Shaping a minibinder against protein disulfide-isomerase

The target is protein disulfide-isomerase from Rhynocoris fuscipes.

Target sequence: MSTYSRHSSQTLPENWDKGAVTVLVASNFHSIAYDRQKHVLVKFYAPWCGQCRLMAPMYNQLGKMYRHREDIVIAKYDGSKNELPVYITGYPTLKLFRKGDNRVIDYTGPRKLRNLMAFINYFDQSEQSSLNVDDSRSRQSSDSRSRDNGCKGCIII

Starting binder: MFEEWVEDNKDMLKEMRKSVEKGDGEYTPEDLEIFGEYLEEALEIIIEYLEAIGDKELIKKLKKKYKKLFKMNEEIIEMSEEKSQ

Here is the predicted structure of the unmutated complex.
């Protein structure tokens, strides 16, 4: 692992929150990722990682698809320039910090736009089903708009 | 907004072309095929949303831009395969 990042803590970039993908560094990670009001998907990456660079256009588009949602954050964390705040075995690594309880859920599915959207929407849907966060998840999701309205309310295009 | 999608992917293709031309091994033909699959998937998703709001003119414009991106990617794949001979 690179020790360089740990010695010269990355300064928070001026435009960290202006783009479709929020930029996380060591100093803002906890306040953003563990915000109980939001689902926060974090891509842990390194600039020298080819698979990370190949994934970047898709991930940026993912951020654009959720830009209108104040309670969903699509974020990235450069592990080569910042201390790793969680256990990472390789790059890229995708972790969802779940709204409400901040449980950390690893995404291990295909790194494709539709699959990641389905992953996020699953947890967004489950959160609505359990409006009382004290384990009130009922599988009936009875009044979660029993209609599938995920496509019409998700995106500003 | 989808203009940004076109520009972002054009920039990525230019980066991949430079890498292949240098022969630095950063992007394999398989990586470029995967990128092509992403372009197609993203286009399908974007078109689904544009169809829902009825913006047929933007769909036509976007499909035309996609064909250019697709052609660029195919040219880079051919270049990459030739270099690995």
């Amino acid at each position: 692992m690179s020790t360089y990042s740990r010695h010269s803590s990355q300064t928070l970039p001026e435009n960290w929150d202006k783009g479709a993908v929020t930029v996380l560094v060591a100093s803002n990670f906890h306040s953003i990722a563990y915000d109980r009001q939001k689902h926060v998907l974090v891509k842990f990456y390194a600039p020298w990682c080819g698979q990370c660079r190949l994934m970047a256009p898709m991930y940026n588009q993912l951020g654009k698809m959720y830009r209108h949602r104040e309670d969903i954050v699509i974020a990235k964390y450069d592990g080569s320039k910042n201390e790793l705040p969680v256990y990472i075995t390789g790059y890229p690594t995708l972790k969802l910090f779940r709204k409400g309880d901040n449980r950390v859920i690893d995404y291990t599915g295909p790194r494709k736009l539709r699959n990641l959207m389905a992953f996020i929407n699953y947890f967004d849907q489950s959160e609505q089903s359990s409006l009382n966060v004290d384990d009130s998840r009922s599988r009936q999701s009875s009044d979660s708009r029993s209609r599938d309205n995920g496509c019409k309310g998700c995106i500003i295009i | 907004m989808f203009e940004e999608w076109v520009e972002d992917n054009k920039d990525m293709l230019k980066e991949m072309r430079k890498s292949v031309e240098k022969g630095d091994g950063e992007y394999t033909p398989e990586d470029l095929e995967i990128f092509g699959e992403y372009l197609e998937e993203a286009l399908e998703i974007i078109i689904e949303y544009l169809e829902a709001i009825g913006d047929k003119e933007l769909i036509k414009k976007l499909k035309k831009k996609y064909k250019k991106l697709f052609k660029m990617n195919e040219e880079i794949i051919e270049m990459s395969e030739e270099k690995s001979q």

Every structure and every change in binding described here is computed, and none is measured.

Q: Would replacing the starting binder with its Ala42Ser variant improve predicted binding?

A: No, it is a lateral change. In the binder's second helix, alanine and serine alike only graze the target's Leu113, so the added hydroxyl seems to find nothing to do. The starting design remains the running best.

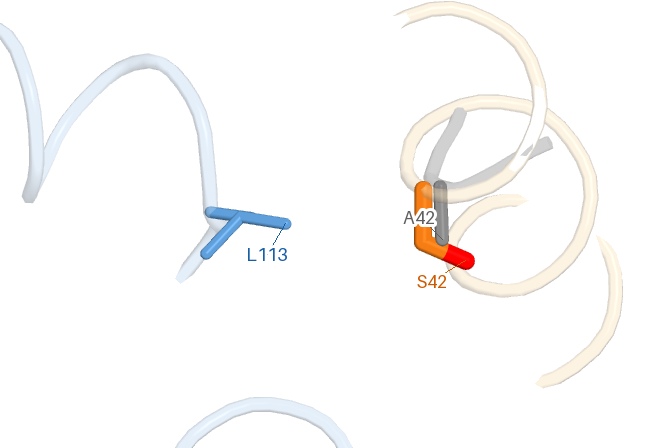
Ala42Ser beside the target's Leu113, with the old side chain in gray, the new one in orange and the target in blue. These views use one predicted model apiece and draw its polar contacts as dashes; the discussion ignores those that don't recur across predictions.

Q: True or false: Tyr27Trp would cost the binder some of its predicted binding.

A: False; it brings a large gain. The loop residue Tyr27 hydrogen-bonds to the target's Arg53, whereas tryptophan lies against both Arg53 and Leu54. Its broader ring probably buries more nonpolar surface, outweighing the loss of that hydrogen bond and of a salt bridge from the binder's Glu15 to Arg53. The swap is kept.

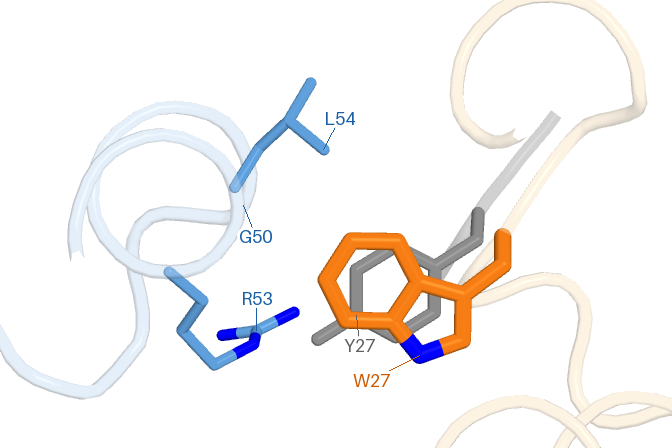
Tyr27Trp with the target's Gly50, Arg53 and Leu54.

Q: Does Glu41Arg strengthen binding to the target?

A: No, predicted binding gets much weaker. Glu41, in the binder's second helix, hydrogen-bonds to the backbone of the target's Leu113 and Arg114 and rests against Leu113. The variant cannot be placed reliably, so its contacts are unknown. A positive charge plausibly sits badly near the target's Lys112 and Arg114.

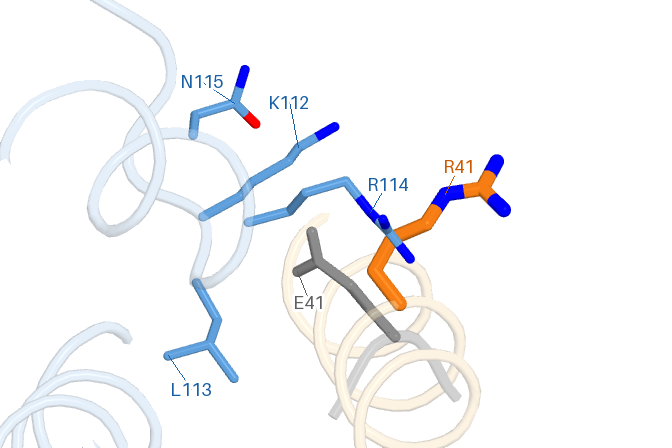
Glu41Arg with the target's Lys112, Leu113, Arg114 and Asn115.

Q: With Glu41Gln, is binding tightened or loosened?

A: Greatly loosened, by the look of the model. Glutamine keeps the backbone hydrogen bonds, while its packing shifts from the target's Leu113 to Arg114. Since a neutral residue of similar shape also does poorly, the negative charge is probably what matters. The running best keeps Glu41.

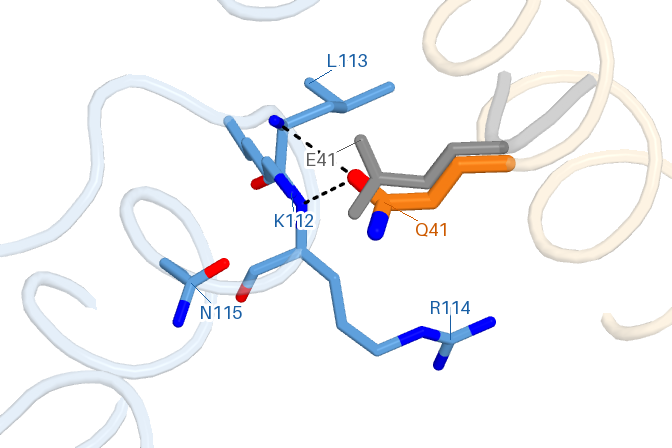
Glu41Gln beside the target's stretch from Lys112 to Asn115.

Q: Could you help me check whether the Glu4Lys version binds better than the running best?

A: It is predicted to be a far poorer binder and is dropped. Glu4, in the binder's first helix, lies against the target's Lys64 and forms a salt bridge with it. The variant has no trustworthy placement, but reversing the charge would be expected to turn that attraction into repulsion.

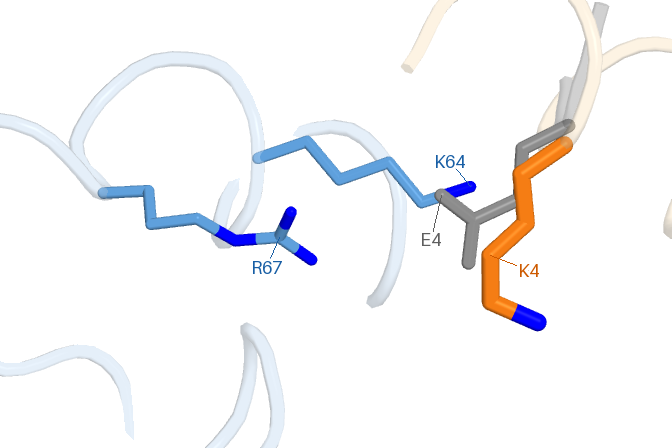
Glu4Lys, laid onto the earlier design's pose, with the target's Lys64 and Arg67.

Q: Does the Ile45Val variant represent an improvement in binding?

A: Yes, a predicted improvement, and it becomes the running best. The smaller side chain, in the second helix, still meets the target's Leu113 and Arg114 but no longer reaches Met117. Elsewhere, the binder's Asn9, Met12 and Trp27 gain contact with the target's Pro57, Arg53 and Gly50 respectively, while the binder's Tyr38 lets go of the target's Pro57 and Met58. Less bulk may let the whole binder settle differently.

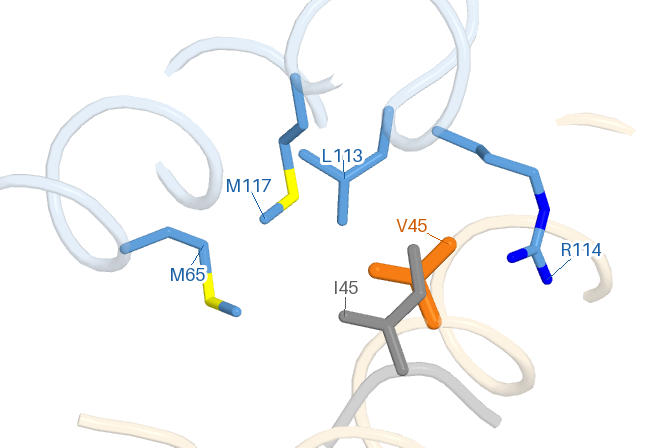
Ile45Val among the target's Met65, Leu113, Arg114 and Met117.

Q: Would trading the running best for Phe2Asn/Glu15Arg/Glu44Tyr/Tyr49Arg improve binding?

A: No, this round is a predicted setback, and none of its swaps is kept. Near the binder's N-terminus, Asn2 loses phenylalanine's contact with the target's Gln61. In the first helix, Arg15 gives up a salt bridge to the target's Arg53, which Glu15 has regained in the running best. In the second helix, position 44 still only brushes the target's Arg114, while Arg49 stays against the target's Met65 and adds a hydrogen bond to its backbone. The lost contacts may explain the result, but no single swap can be blamed.

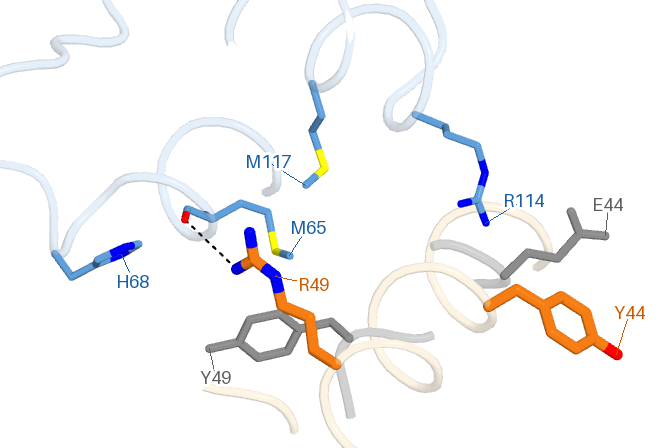
Tyr49Arg and Glu44Tyr with the target's Met65, His68, Arg114 and Met117.

Q: True or false: Ile46Leu would cost the binder some of its binding.

A: False; predicted binding is retained. Either isomer reaches from the second helix to the target's Gln61, suggesting that the branching matters little. The binder's Met1 also comes to touch Gln61, without evident benefit. The running best is unchanged.

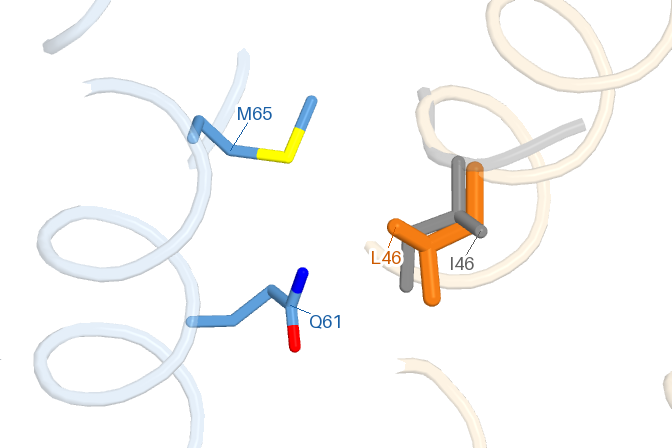
Ile46Leu with the target's Gln61 and Met65.

Q: Does Tyr49Asp strengthen the binder's hold on the target?

A: No, the modelled hold is far weaker, so Tyr49 stays. The tyrosine rests on the target's Met65, which the short, charged aspartate hardly reaches and probably suits poorly. Contacts shift elsewhere too: the binder's Asp31 and Tyr38 regain the target's Leu54 and Pro57 respectively, but the losses include the salt bridge from the binder's Glu4 to the target's Lys64.

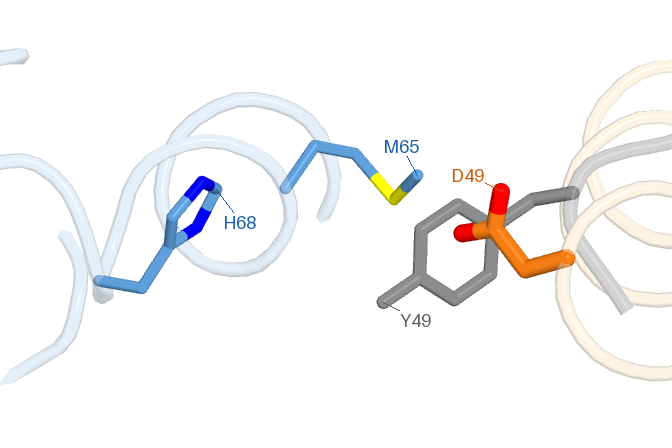
Tyr49Asp with the target's Met65 and His68.

Q: With Glu44Pro, is binding tightened or loosened?

A: Seemingly neither, according to the prediction. Both residues only skim the target's Arg114. The binder's Tyr38 picks up the target's Met58, while the binder's Met12 leaves the target's Pro57. Proline often strains a helix, but no binding penalty shows here. The swap is not carried forward.

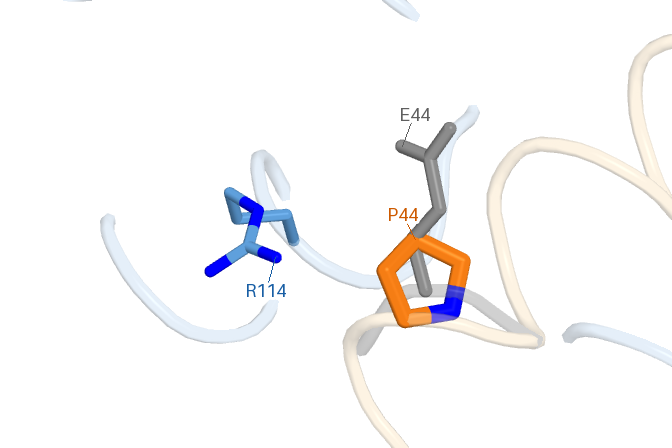
Glu44Pro near the target's Arg114.

Q: Could you check whether Glu15Ile/Glu44Arg makes a better binder than the running best?

A: It makes a much poorer one in the prediction, and both swaps are dropped. No dependable bound arrangement emerges. Isoleucine cannot replace the salt bridge from the binder's Glu15 to the target's Arg53, and Arg44 would bring positive charge near the target's Arg114. Either could hurt, and this round does not separate them.

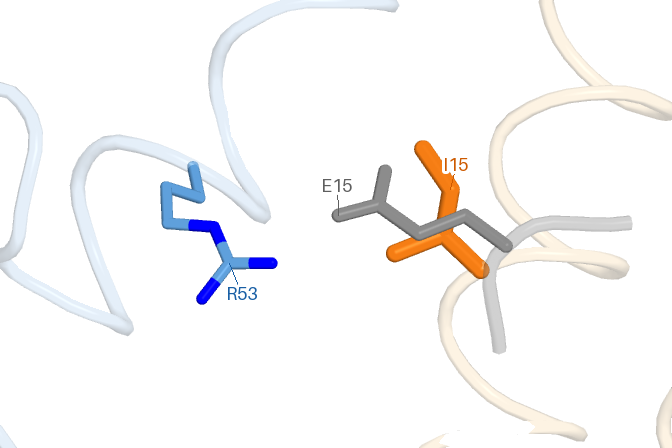
Glu15Ile with the target's Arg53.

Q: Does the Ile34Gln/Glu41Asp variant represent an improvement in binding?

A: Yes, a computed improvement, and both second-helix swaps are kept. Asp41 preserves the contact with the target's Lys112 and the hydrogen bonds to the Leu113 and Arg114 backbone. It stops packing against Leu113 but adds a salt bridge to Arg114. Gln34 has no stable partner here, where isoleucine grazed the target's Leu54. The binder's Asp31 gains the target's Gln51 and Leu54, and the binder's Ala42 settles against Leu113. A shorter acid may draw the helix closer, though the credit belongs to the pair.

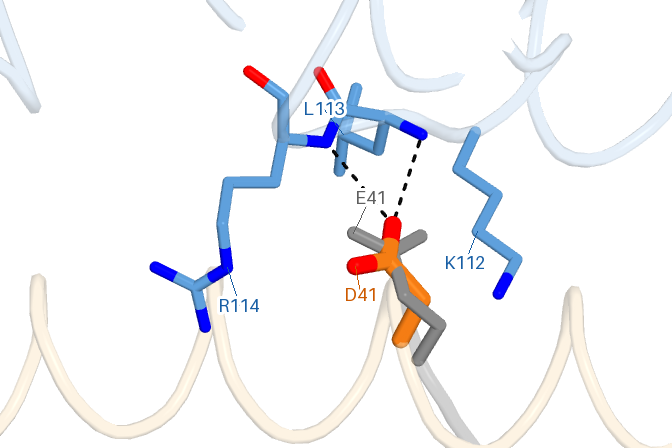
Glu41Asp with the target's Lys112, Leu113 and Arg114.

Q: Would replacing the running best with its Asp8Ala variant improve binding?

A: No, it is a large predicted setback, so Asp8 stays. This first-helix aspartate forms a salt bridge with the target's Lys64 and leans on its Pro57. Alanine has no charge and scarcely reaches Pro57, which the binder's Asn9 also loses. Together with Glu4Lys, this suggests that Lys64 needs acidic partners.

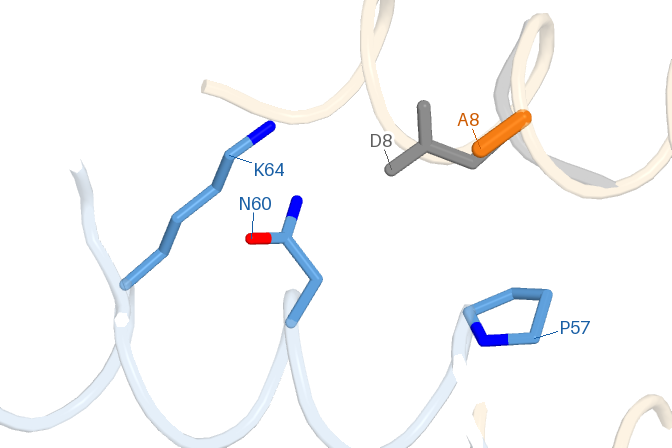
Asp8Ala with the target's Pro57, Asn60 and Lys64.

Q: True or false: Glu30Ser/Tyr38Ile/Ile46Leu/Ile77Ala would cost the binder some of its binding.

A: False; it gains predicted binding, and all four swaps are kept. In the second helix, Tyr38 by now touches the target's Leu54, Met55, Arg111 and Lys112, whereas isoleucine sits against Met58, a natural partner for an aliphatic side chain. The binder's Leu46 maintains contact with the target's Gln61. Binder positions 30 and 77, in the second and third helices, have no lasting target contact before or after. Elsewhere, the binder's Met1 loses the target's Lys64, and the binder's Asp31 loses the target's Gln51 and Leu54. Tyr38Ile alters the interface most directly, but its contribution is not isolated.

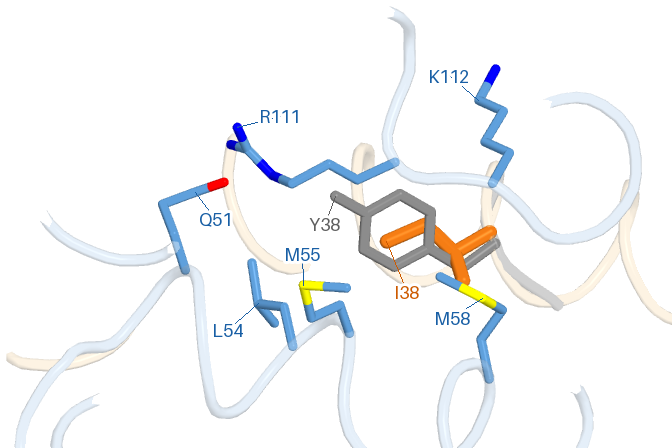
Tyr38Ile among the target's Gln51, Leu54, Met55, Met58, Arg111 and Lys112.

Q: Does Met12Leu strengthen binding to the target?

A: No, predicted binding stays about the same. In the first helix, methionine touches the target's Arg53 and Leu54, while leucine touches its Pro57 instead. One patch of packing appears to compensate for the other, and the running best keeps Met12.

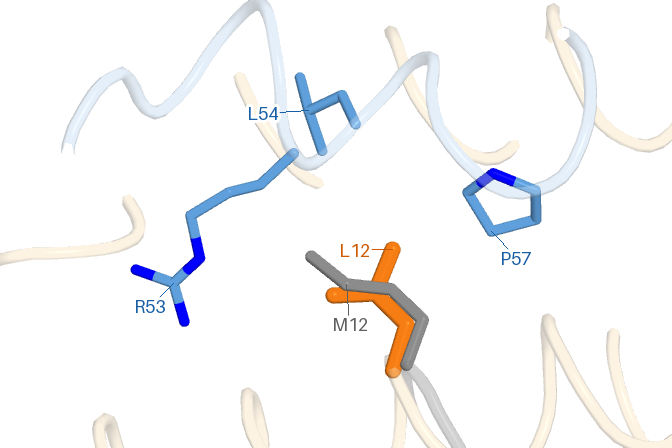
Met12Leu with the target's Arg53, Leu54 and Pro57.

The best design overall carries Tyr27Trp/Glu30Ser/Ile34Gln/Tyr38Ile/Glu41Asp/Ile45Val/Ile46Leu/Ile77Ala. It is predicted to bind far better than the starting design, and its interface is modelled with confidence.

Final binder: MFEEWVEDNKDMLKEMRKSVEKGDGEWTPSDLEQFGEILEDALEVLIEYLEAIGDKELIKKLKKKYKKLFKMNEEIAEMSEEKSQ

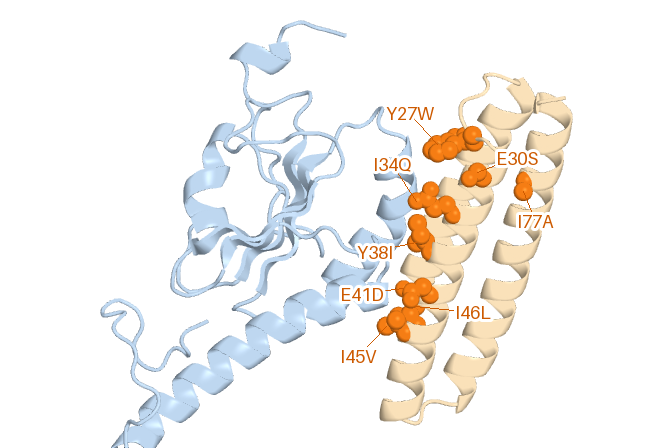
The final complex, with the target in pale blue, the binder in pale orange and side chains that differ from the start as orange spheres.

The predictions favor acidic side chains facing this target's basic ones. The clearest cases are the binder's Glu4 and Asp8, paired with the target's Lys64, and an acid at binder position 41, against the backbone of the target's Leu113 and Arg114. In the final model, the binder's Asp41, Glu44 and Glu48 all form salt bridges with Arg114, and its Glu26 pairs with the target's Arg53.

They also favor well-sized packing residues: tryptophan at binder position 27 over the target's Gly50, Arg53 and Leu54, a compact valine at 45 against the target's Leu113 and Arg114, and tyrosine at 49 on the target's Met65. The binder's Ile38, on the target's Met58, and its Gln34, which hydrogen-bonds to the target's Gln51 in the final model, have support only as parts of combined swaps. Binder positions 12, 42, 44 and 46 tolerate the single swaps tried. The predictions argue against removing or reversing the negative charges at binder positions 4, 8 and 41, and against placing a short acid at 49.